# Shaping a minibinder against TonB

How can a small protein grip a surface that mixes exposed backbone, greasy side chains and charged groups? Each gives up contact with water when covered, and each needs different compensation. That is the problem posed by this patch of strands and helix on the energy transducer TonB from Nitrospira.

All structures here are computed models, and every binding outcome is a prediction drawn from them rather than a measurement.

Target sequence: MPSIRESIRLVNRPTPRAREAIVSRILHADYGWLAEMLFAKVEQSKRYPTFAKSRRWQGNVMLQAVIHEDGSISDITIVTPSGHSILDLDAVALLEQASPVQLKYPLGQSHVVVHIPIGYRLE

Starting binder: LRRFRPYFPGDAMSEEEKRELERLMRDLFGGEASEEERRRARRRLKELLDKYPGSFIFIEVEEPEQ

The two are predicted to dock like this:
Amino acid sequence: MPSIRESIRLVNRPTPRAREAIVSRILHADYGWLAEMLFAKVEQSKRYPTFAKSRRWQGNVMLQAVIHEDGSISDITIVTPSGHSILDLDAVALLEQASPVQLKYPLGQSHVVVHIPIGYRLE
Amino acid sequence: LRRFRPYFPGDAMSEEEKRELERLMRDLFGGEASEEERRRARRRLKELLDKYPGSFIFIEVEEPEQ
């Protein structure tokens, strides 16, 4: 990510079109890459707990977690429980086991808070 | 101070539903809603989550205030 000082050193002021290009690159640090990575990681690692599957328990849990610049995940909490604690605890363990994630790009700050759904459906 | 950056993988949710979800997240995590408002928002969030599982992530970032 270019620094403000790097932009200032470019002797000439950027044109409006060039400023749009700079803003577009900053907006691509909108964490879409992080969201995609988290979705992929969850789908790769998710398994249906055997007991819950035998009981045909289903539900969706929303978790909140902190992701740090080194990729570690901490402070995992349940925002909206699924209705079955075994599913909720499985979702928490899934995120714990995903830590640390390999960040594709720097976060640009020490941490971010994410809200991620994990669904358990029998289909 | 806190900004909610939504990410909607795919196009299952309507634009109206996306705007509603953003409002719900501000109600739940923005710090100003009453307990009754948060309870209503949590119920509605659950409905959207059940209807569109895996269709959204929100990322909170801390930015300095201007």

Each design is compared with the parent sequence, the best binder so far. Target residues are introduced as TonB's; all others belong to the binder.

## 1. D50->P + E60->R

Q: Helix residue D50 hydrogen-bonds to TonB N60. Strand residue E60 pairs its backbone with TonB V113 and hydrogen-bonds to TonB H115. What does D50->P + E60->R do?

A: It brings a predicted loss, with no reliable placement of the binder. Proline may disturb the helix, but either mutation could be responsible.

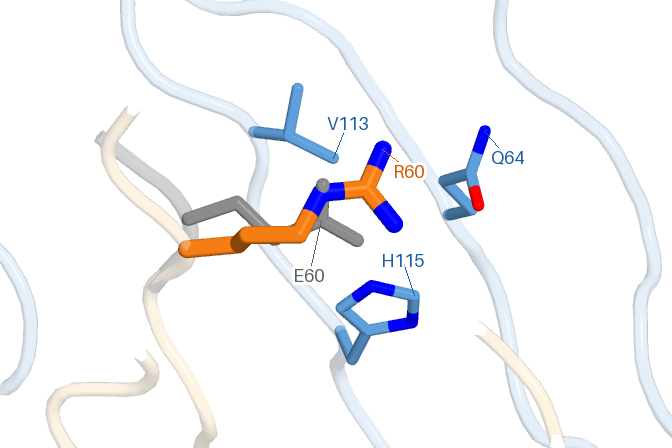
E60->R near TonB Q64, V113 and H115, with the old side chain gray, the new one orange and target residues blue. These views use one predicted model apiece and draw its polar contacts as dashes; the discussion ignores those that don't recur across predictions.

## 2. I59->D

Q: I59, in the second strand, nestles among TonB Y31, L34, V112 and V114. How does I59->D fare?

A: The predicted loss is large, and no dependable binding arrangement emerges. Burying a carboxylate among these nonpolar groups probably costs too much.

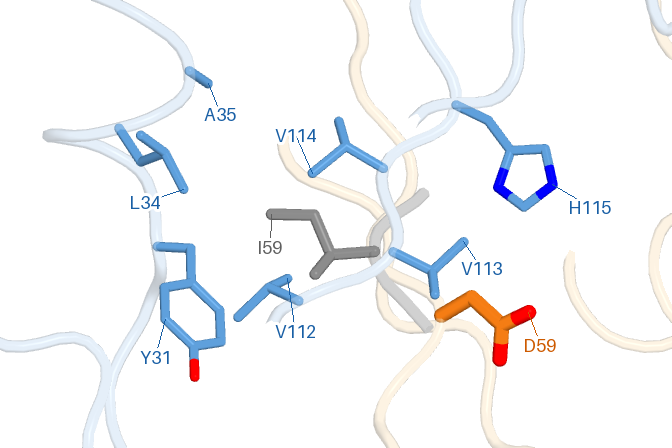
I59->D beside TonB Y31, L34, V112 and V114.

## 3. P9->K

Q: Loop residue P9 rests against TonB F39. What follows from P9->K?

A: A large predicted gain follows, and K9 enters the parent sequence. Lysine still touches TonB F39 and adds a salt bridge to TonB E43, while Y7 picks up TonB Y31. A hydrocarbon stem with a positive tip seems well suited to an aromatic ring beside an acid.

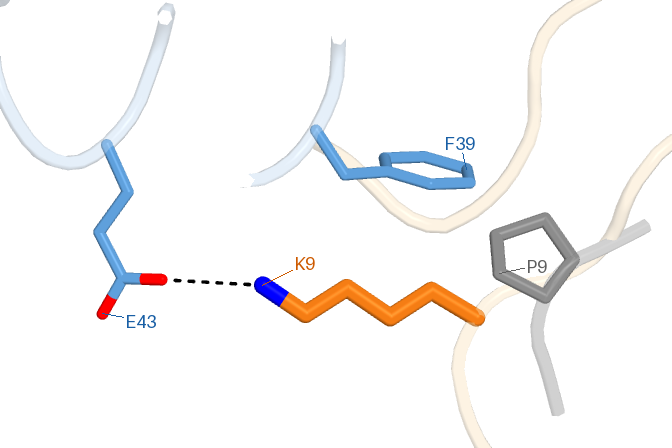
P9->K with TonB F39 and E43.

## 4. K9->R

Q: K9 now engages TonB F39 and E43. Does K9->R alter the picture?

A: Predicted binding is essentially unchanged, so lysine stays. Arginine lies against TonB F39 and forms its salt bridge with TonB E36 instead, suggesting that either acid can serve as a partner.

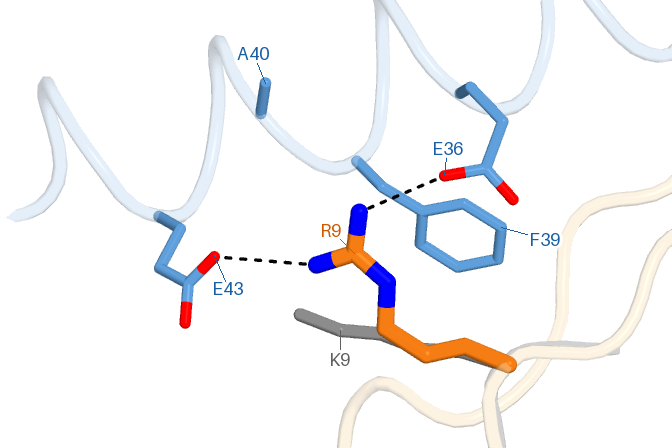
K9->R among TonB E36, F39 and E43.

## 5. I57->R + I59->A

Q: Along the second strand, I57 contacts TonB L38, F39 and I116, and I59 meets TonB Y31, L34, V112 and V114. What comes of I57->R + I59->A?

A: The pair produces a large predicted loss and leaves the binder's position uncertain. Adding charge and removing bulk probably spoil the strand's nonpolar face, though their effects cannot be separated.

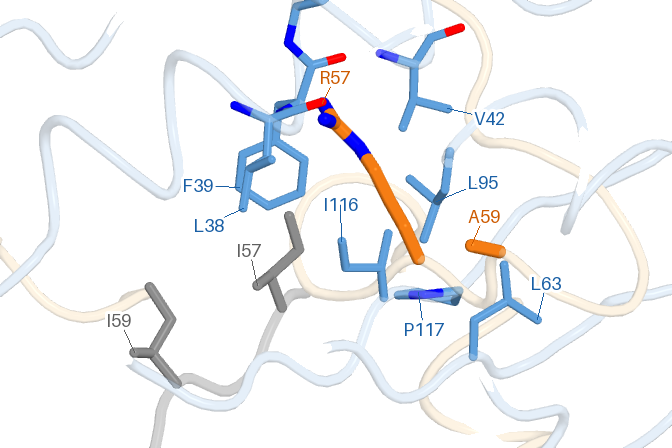
The I57->R + I59->A design laid onto the earlier pose, near TonB L38, F39 and I116.

## 6. I57->R + E60->Y

Q: I57 sits against TonB L38, F39 and I116, while E60 lies along TonB V113 and H115. How about I57->R + E60->Y?

A: This design suffers a large predicted loss, and the binder shifts. R57 retains only TonB F39, and Y60 pairs its backbone with TonB H115 in place of V113. Arginine may fit the greasy patch poorly, but neither mutation is tested alone.

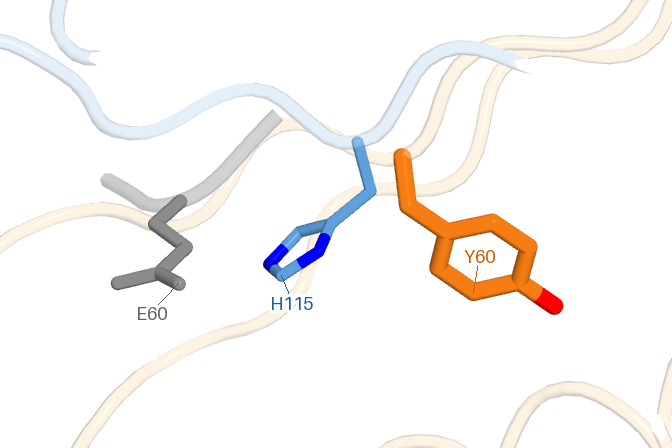
E60->Y beside TonB H115, with the old binder laid onto the new pose.

## 7. K9->L

Q: Back in the loop, K9 touches TonB F39 and pairs with TonB E43. What happens with K9->L?

A: A loss is predicted. Leucine keeps the aromatic contact but cannot form the salt bridge, which suggests that lysine's charge contributes.

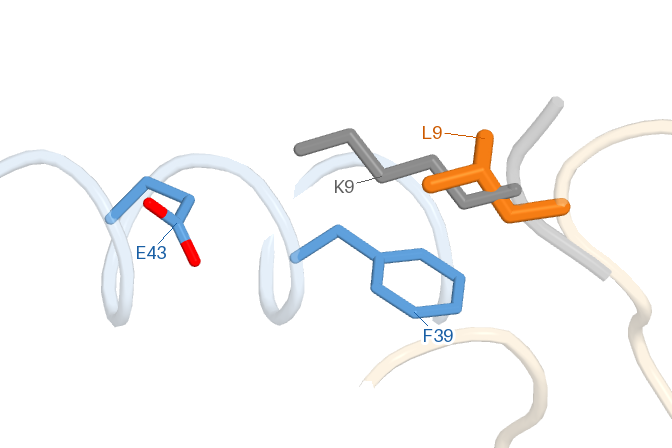
K9->L near TonB F39 and E43.

## 8. R26->Q + I59->V

Q: R26, in the first helix, has no lasting target contact, whereas I59 touches TonB Y31, L34, V112 and V114. Where does R26->Q + I59->V lead?

A: It leads to a predicted gain, and both mutations are carried forward. Q26 also lacks a steady partner, and the smaller V59 reaches only TonB Y31 and V112. The contacts do not explain the gain, and neither mutation can claim it alone.

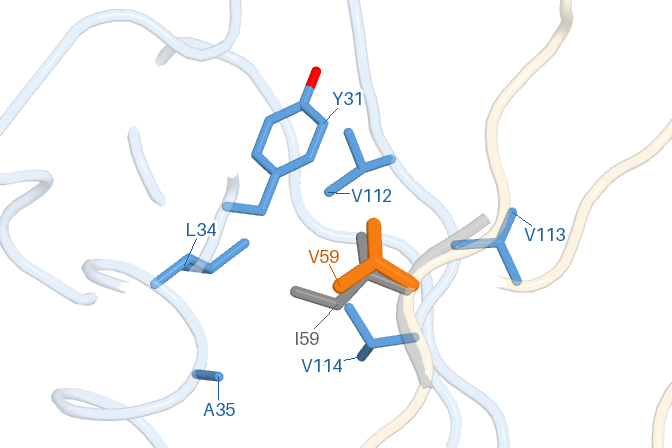
I59->V among TonB Y31, L34, V112 and V114.

## 9. K9->L + F56->L

Q: K9 meets TonB F39 and E43, and F56, in the second strand, leans on TonB P117. What is the effect of K9->L + F56->L?

A: The result is a large predicted loss. L9 touches TonB E36 and F39 without a salt bridge, and L56 merely grazes TonB H115, I116 and P117. K9->L alone costs less in an earlier parent sequence, so removing the ring probably adds to the damage.

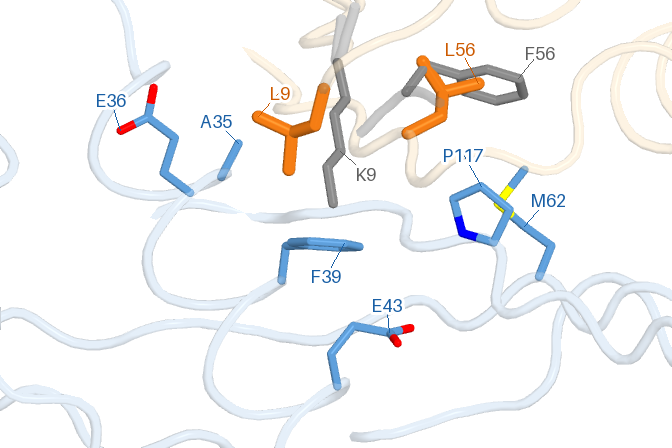
K9->L + F56->L with TonB E36, F39, E43 and P117.

## 10. E60->P

Q: E60 shares a backbone hydrogen bond with TonB V113 and also bonds to TonB H115. What does E60->P bring?

A: It brings a large predicted loss, with no trustworthy model of the complex. Proline lacks an amide hydrogen and restricts the backbone, so it likely disrupts the pairing of the strands.

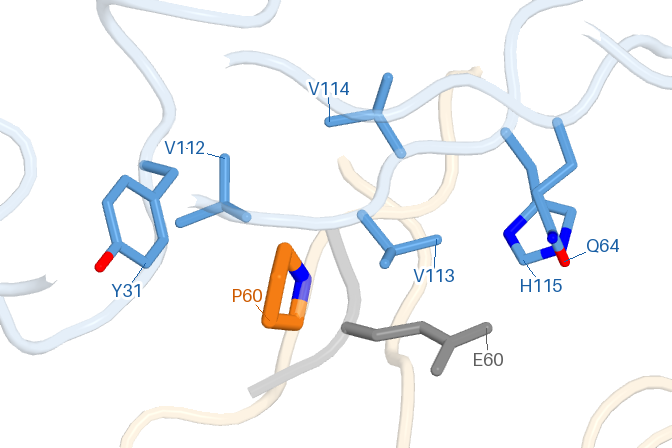
E60->P alongside TonB V112, V113, V114 and H115.

## 11. E60->H

Q: Starting from those same bonds to TonB V113 and H115, how does E60->H compare?

A: Histidine gives a predicted loss. It preserves the backbone pairing and touches both residues, but the hydrogen bond to TonB H115 disappears. Y7 also trades TonB D30 and Y31 for E36, so the cause may extend beyond position 60.

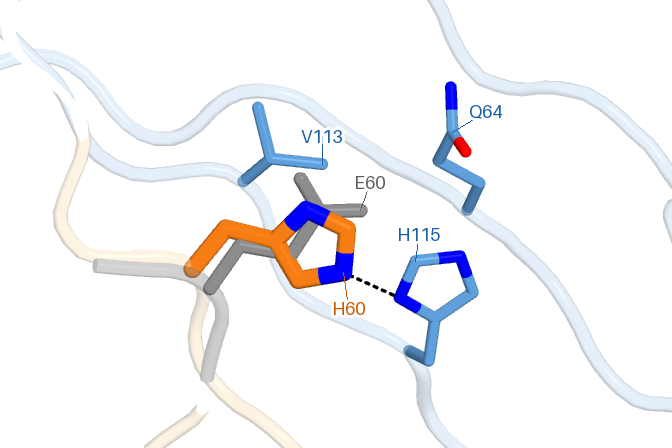
E60->H next to TonB Q64, V113 and H115.

## 12. L49->R

Q: From the second helix, L49 presses against TonB N60 and P117. What should we expect of L49->R?

A: A large loss is predicted. Arginine reaches the same residues, although L45 loses touch with TonB M62. The likely cost is a charge partly buried against a largely nonpolar surface.

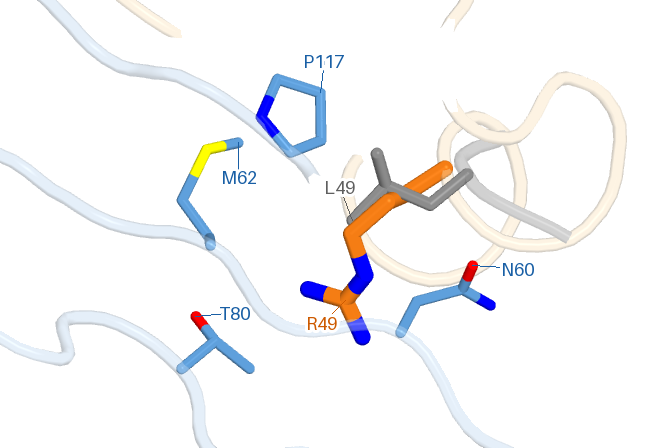
L49->R near TonB N60, M62, T80 and P117.

## 13. D50->H

Q: Neighboring D50 hydrogen-bonds to TonB N60 and, through its backbone, to TonB R121. How does D50->H turn out?

A: The prediction stays about level, and the parent sequence keeps D50. Histidine retains only the backbone bond, so the link to TonB N60 appears dispensable.

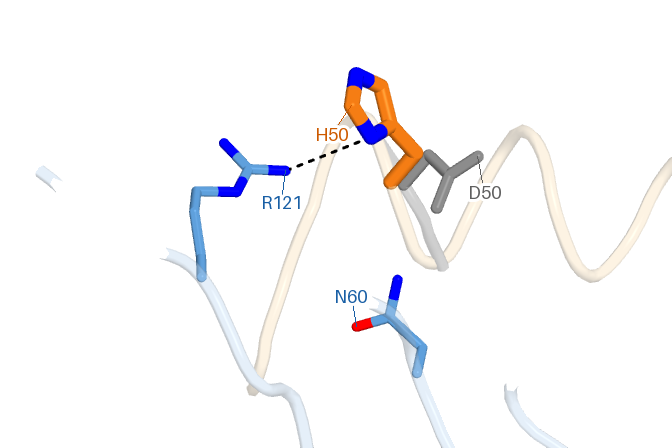
D50->H with TonB N60 and R121.

## 14. F56->R

Q: The strand residue F56 lies against TonB P117. What results from F56->R?

A: The design shows a large predicted loss and cannot be placed with confidence. Arginine probably makes a poor substitute for an aromatic face against proline's nonpolar ring.

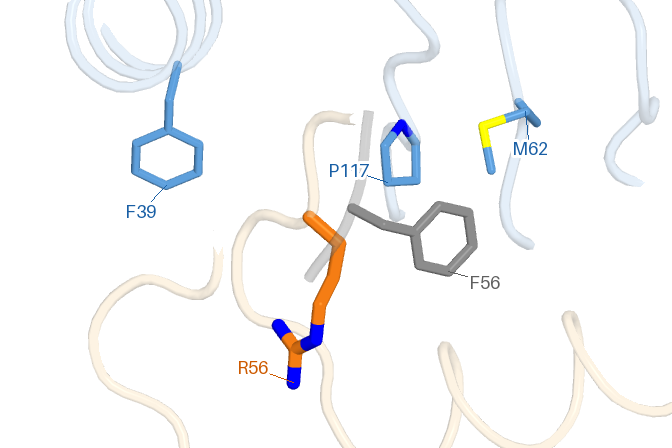
F56->R near TonB F39, M62 and P117.

## 15. L49->M

Q: L49 contacts TonB N60 and P117 from its helix. What does L49->M do?

A: It yields a predicted gain, and M49 joins the parent sequence. Methionine keeps both contacts and also reaches TonB M62, plausibly because its flexible, uncharged chain follows the surface better. E60 loses its hold on TonB H115, so that hydrogen bond seems not to be essential.

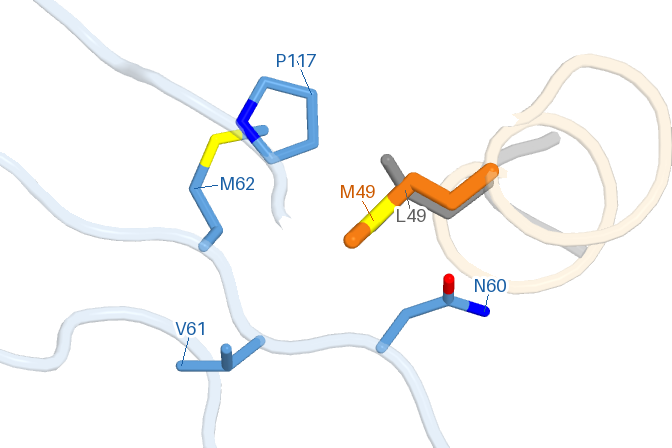
L49->M beside TonB N60, M62 and P117.

## 16. K9->Y

Q: K9 still lies on TonB F39 and forms a salt bridge with TonB E43. How does K9->Y perform?

A: The outcome is a large predicted loss. Tyrosine touches TonB A35, E36 and F39 and hydrogen-bonds to the backbone of the first two, while I57 loses TonB L38. The new contacts apparently cannot make up for the missing salt bridge and altered fit.

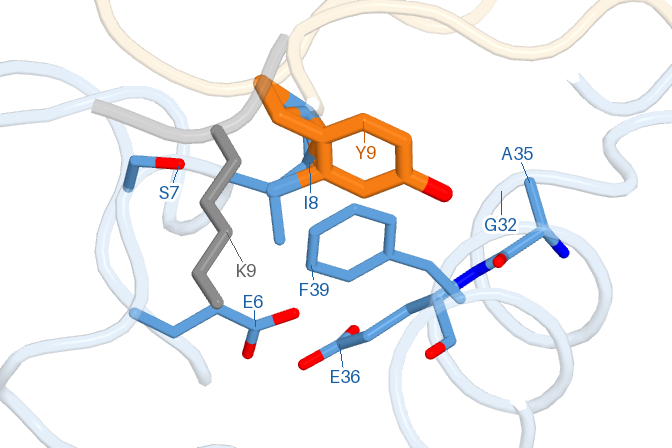
K9->Y among TonB A35, E36 and F39.

## 17. Y7->G + E60->M

Q: Y7, in the first strand, covers TonB D30, Y31, G32 and A35, hydrogen-bonding to the aspartate and the tyrosine's backbone. E60 pairs with TonB V113. What follows Y7->G + E60->M?

A: A large predicted loss follows, and the binder moves. M60 maintains the backbone pairing, but G7 only brushes TonB A35, and K9 loses its salt bridge. Removing the ring may release an anchor, though the methionine's share is unknown.

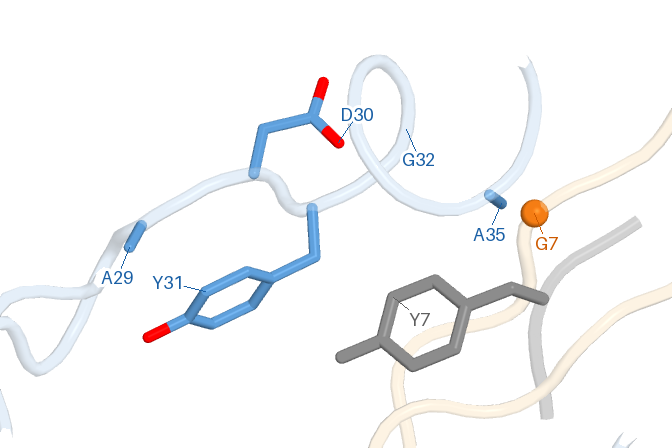
Y7->G near TonB D30, Y31, G32 and A35.

## What TonB wants from a binder

The best design carries P9->K + R26->Q + L49->M + I59->V. It shows a large predicted gain over the start, with a confidently modeled interface.

Final sequence: LRRFRPYFKGDAMSEEEKRELERLMQDLFGGEASEEERRRARRRLKELMDKYPGSFIFVEVEEPEQ

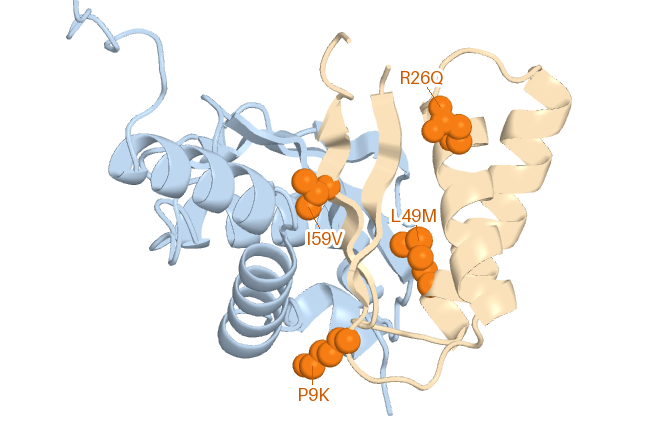
The final complex, with TonB pale blue, the binder pale orange and side chains that differ from the start as orange spheres.

The predictions favor a binder strand whose backbone pairs with TonB H115 and V113 through positions 58 and 60, with glutamate preferred to histidine at 60. Along that strand they favor nonpolar side chains: an aromatic at 56 against TonB P117, isoleucine at 57 against TonB L38, F39 and I116, and valine or isoleucine at 59 beside TonB Y31. The evidence for I57, and for the tyrosine at 7 beside TonB D30 and Y31, rests on contacts and paired mutations.

Around the strand, the models prefer lysine or arginine at 9, reaching past TonB F39 to an acid, and methionine at 49 against TonB N60, M62 and P117. Position 50 tolerates histidine. They disfavor proline at 60, aspartate at 59, arginine at 49, 56 and probably 57, and giving up the positive charge at 9.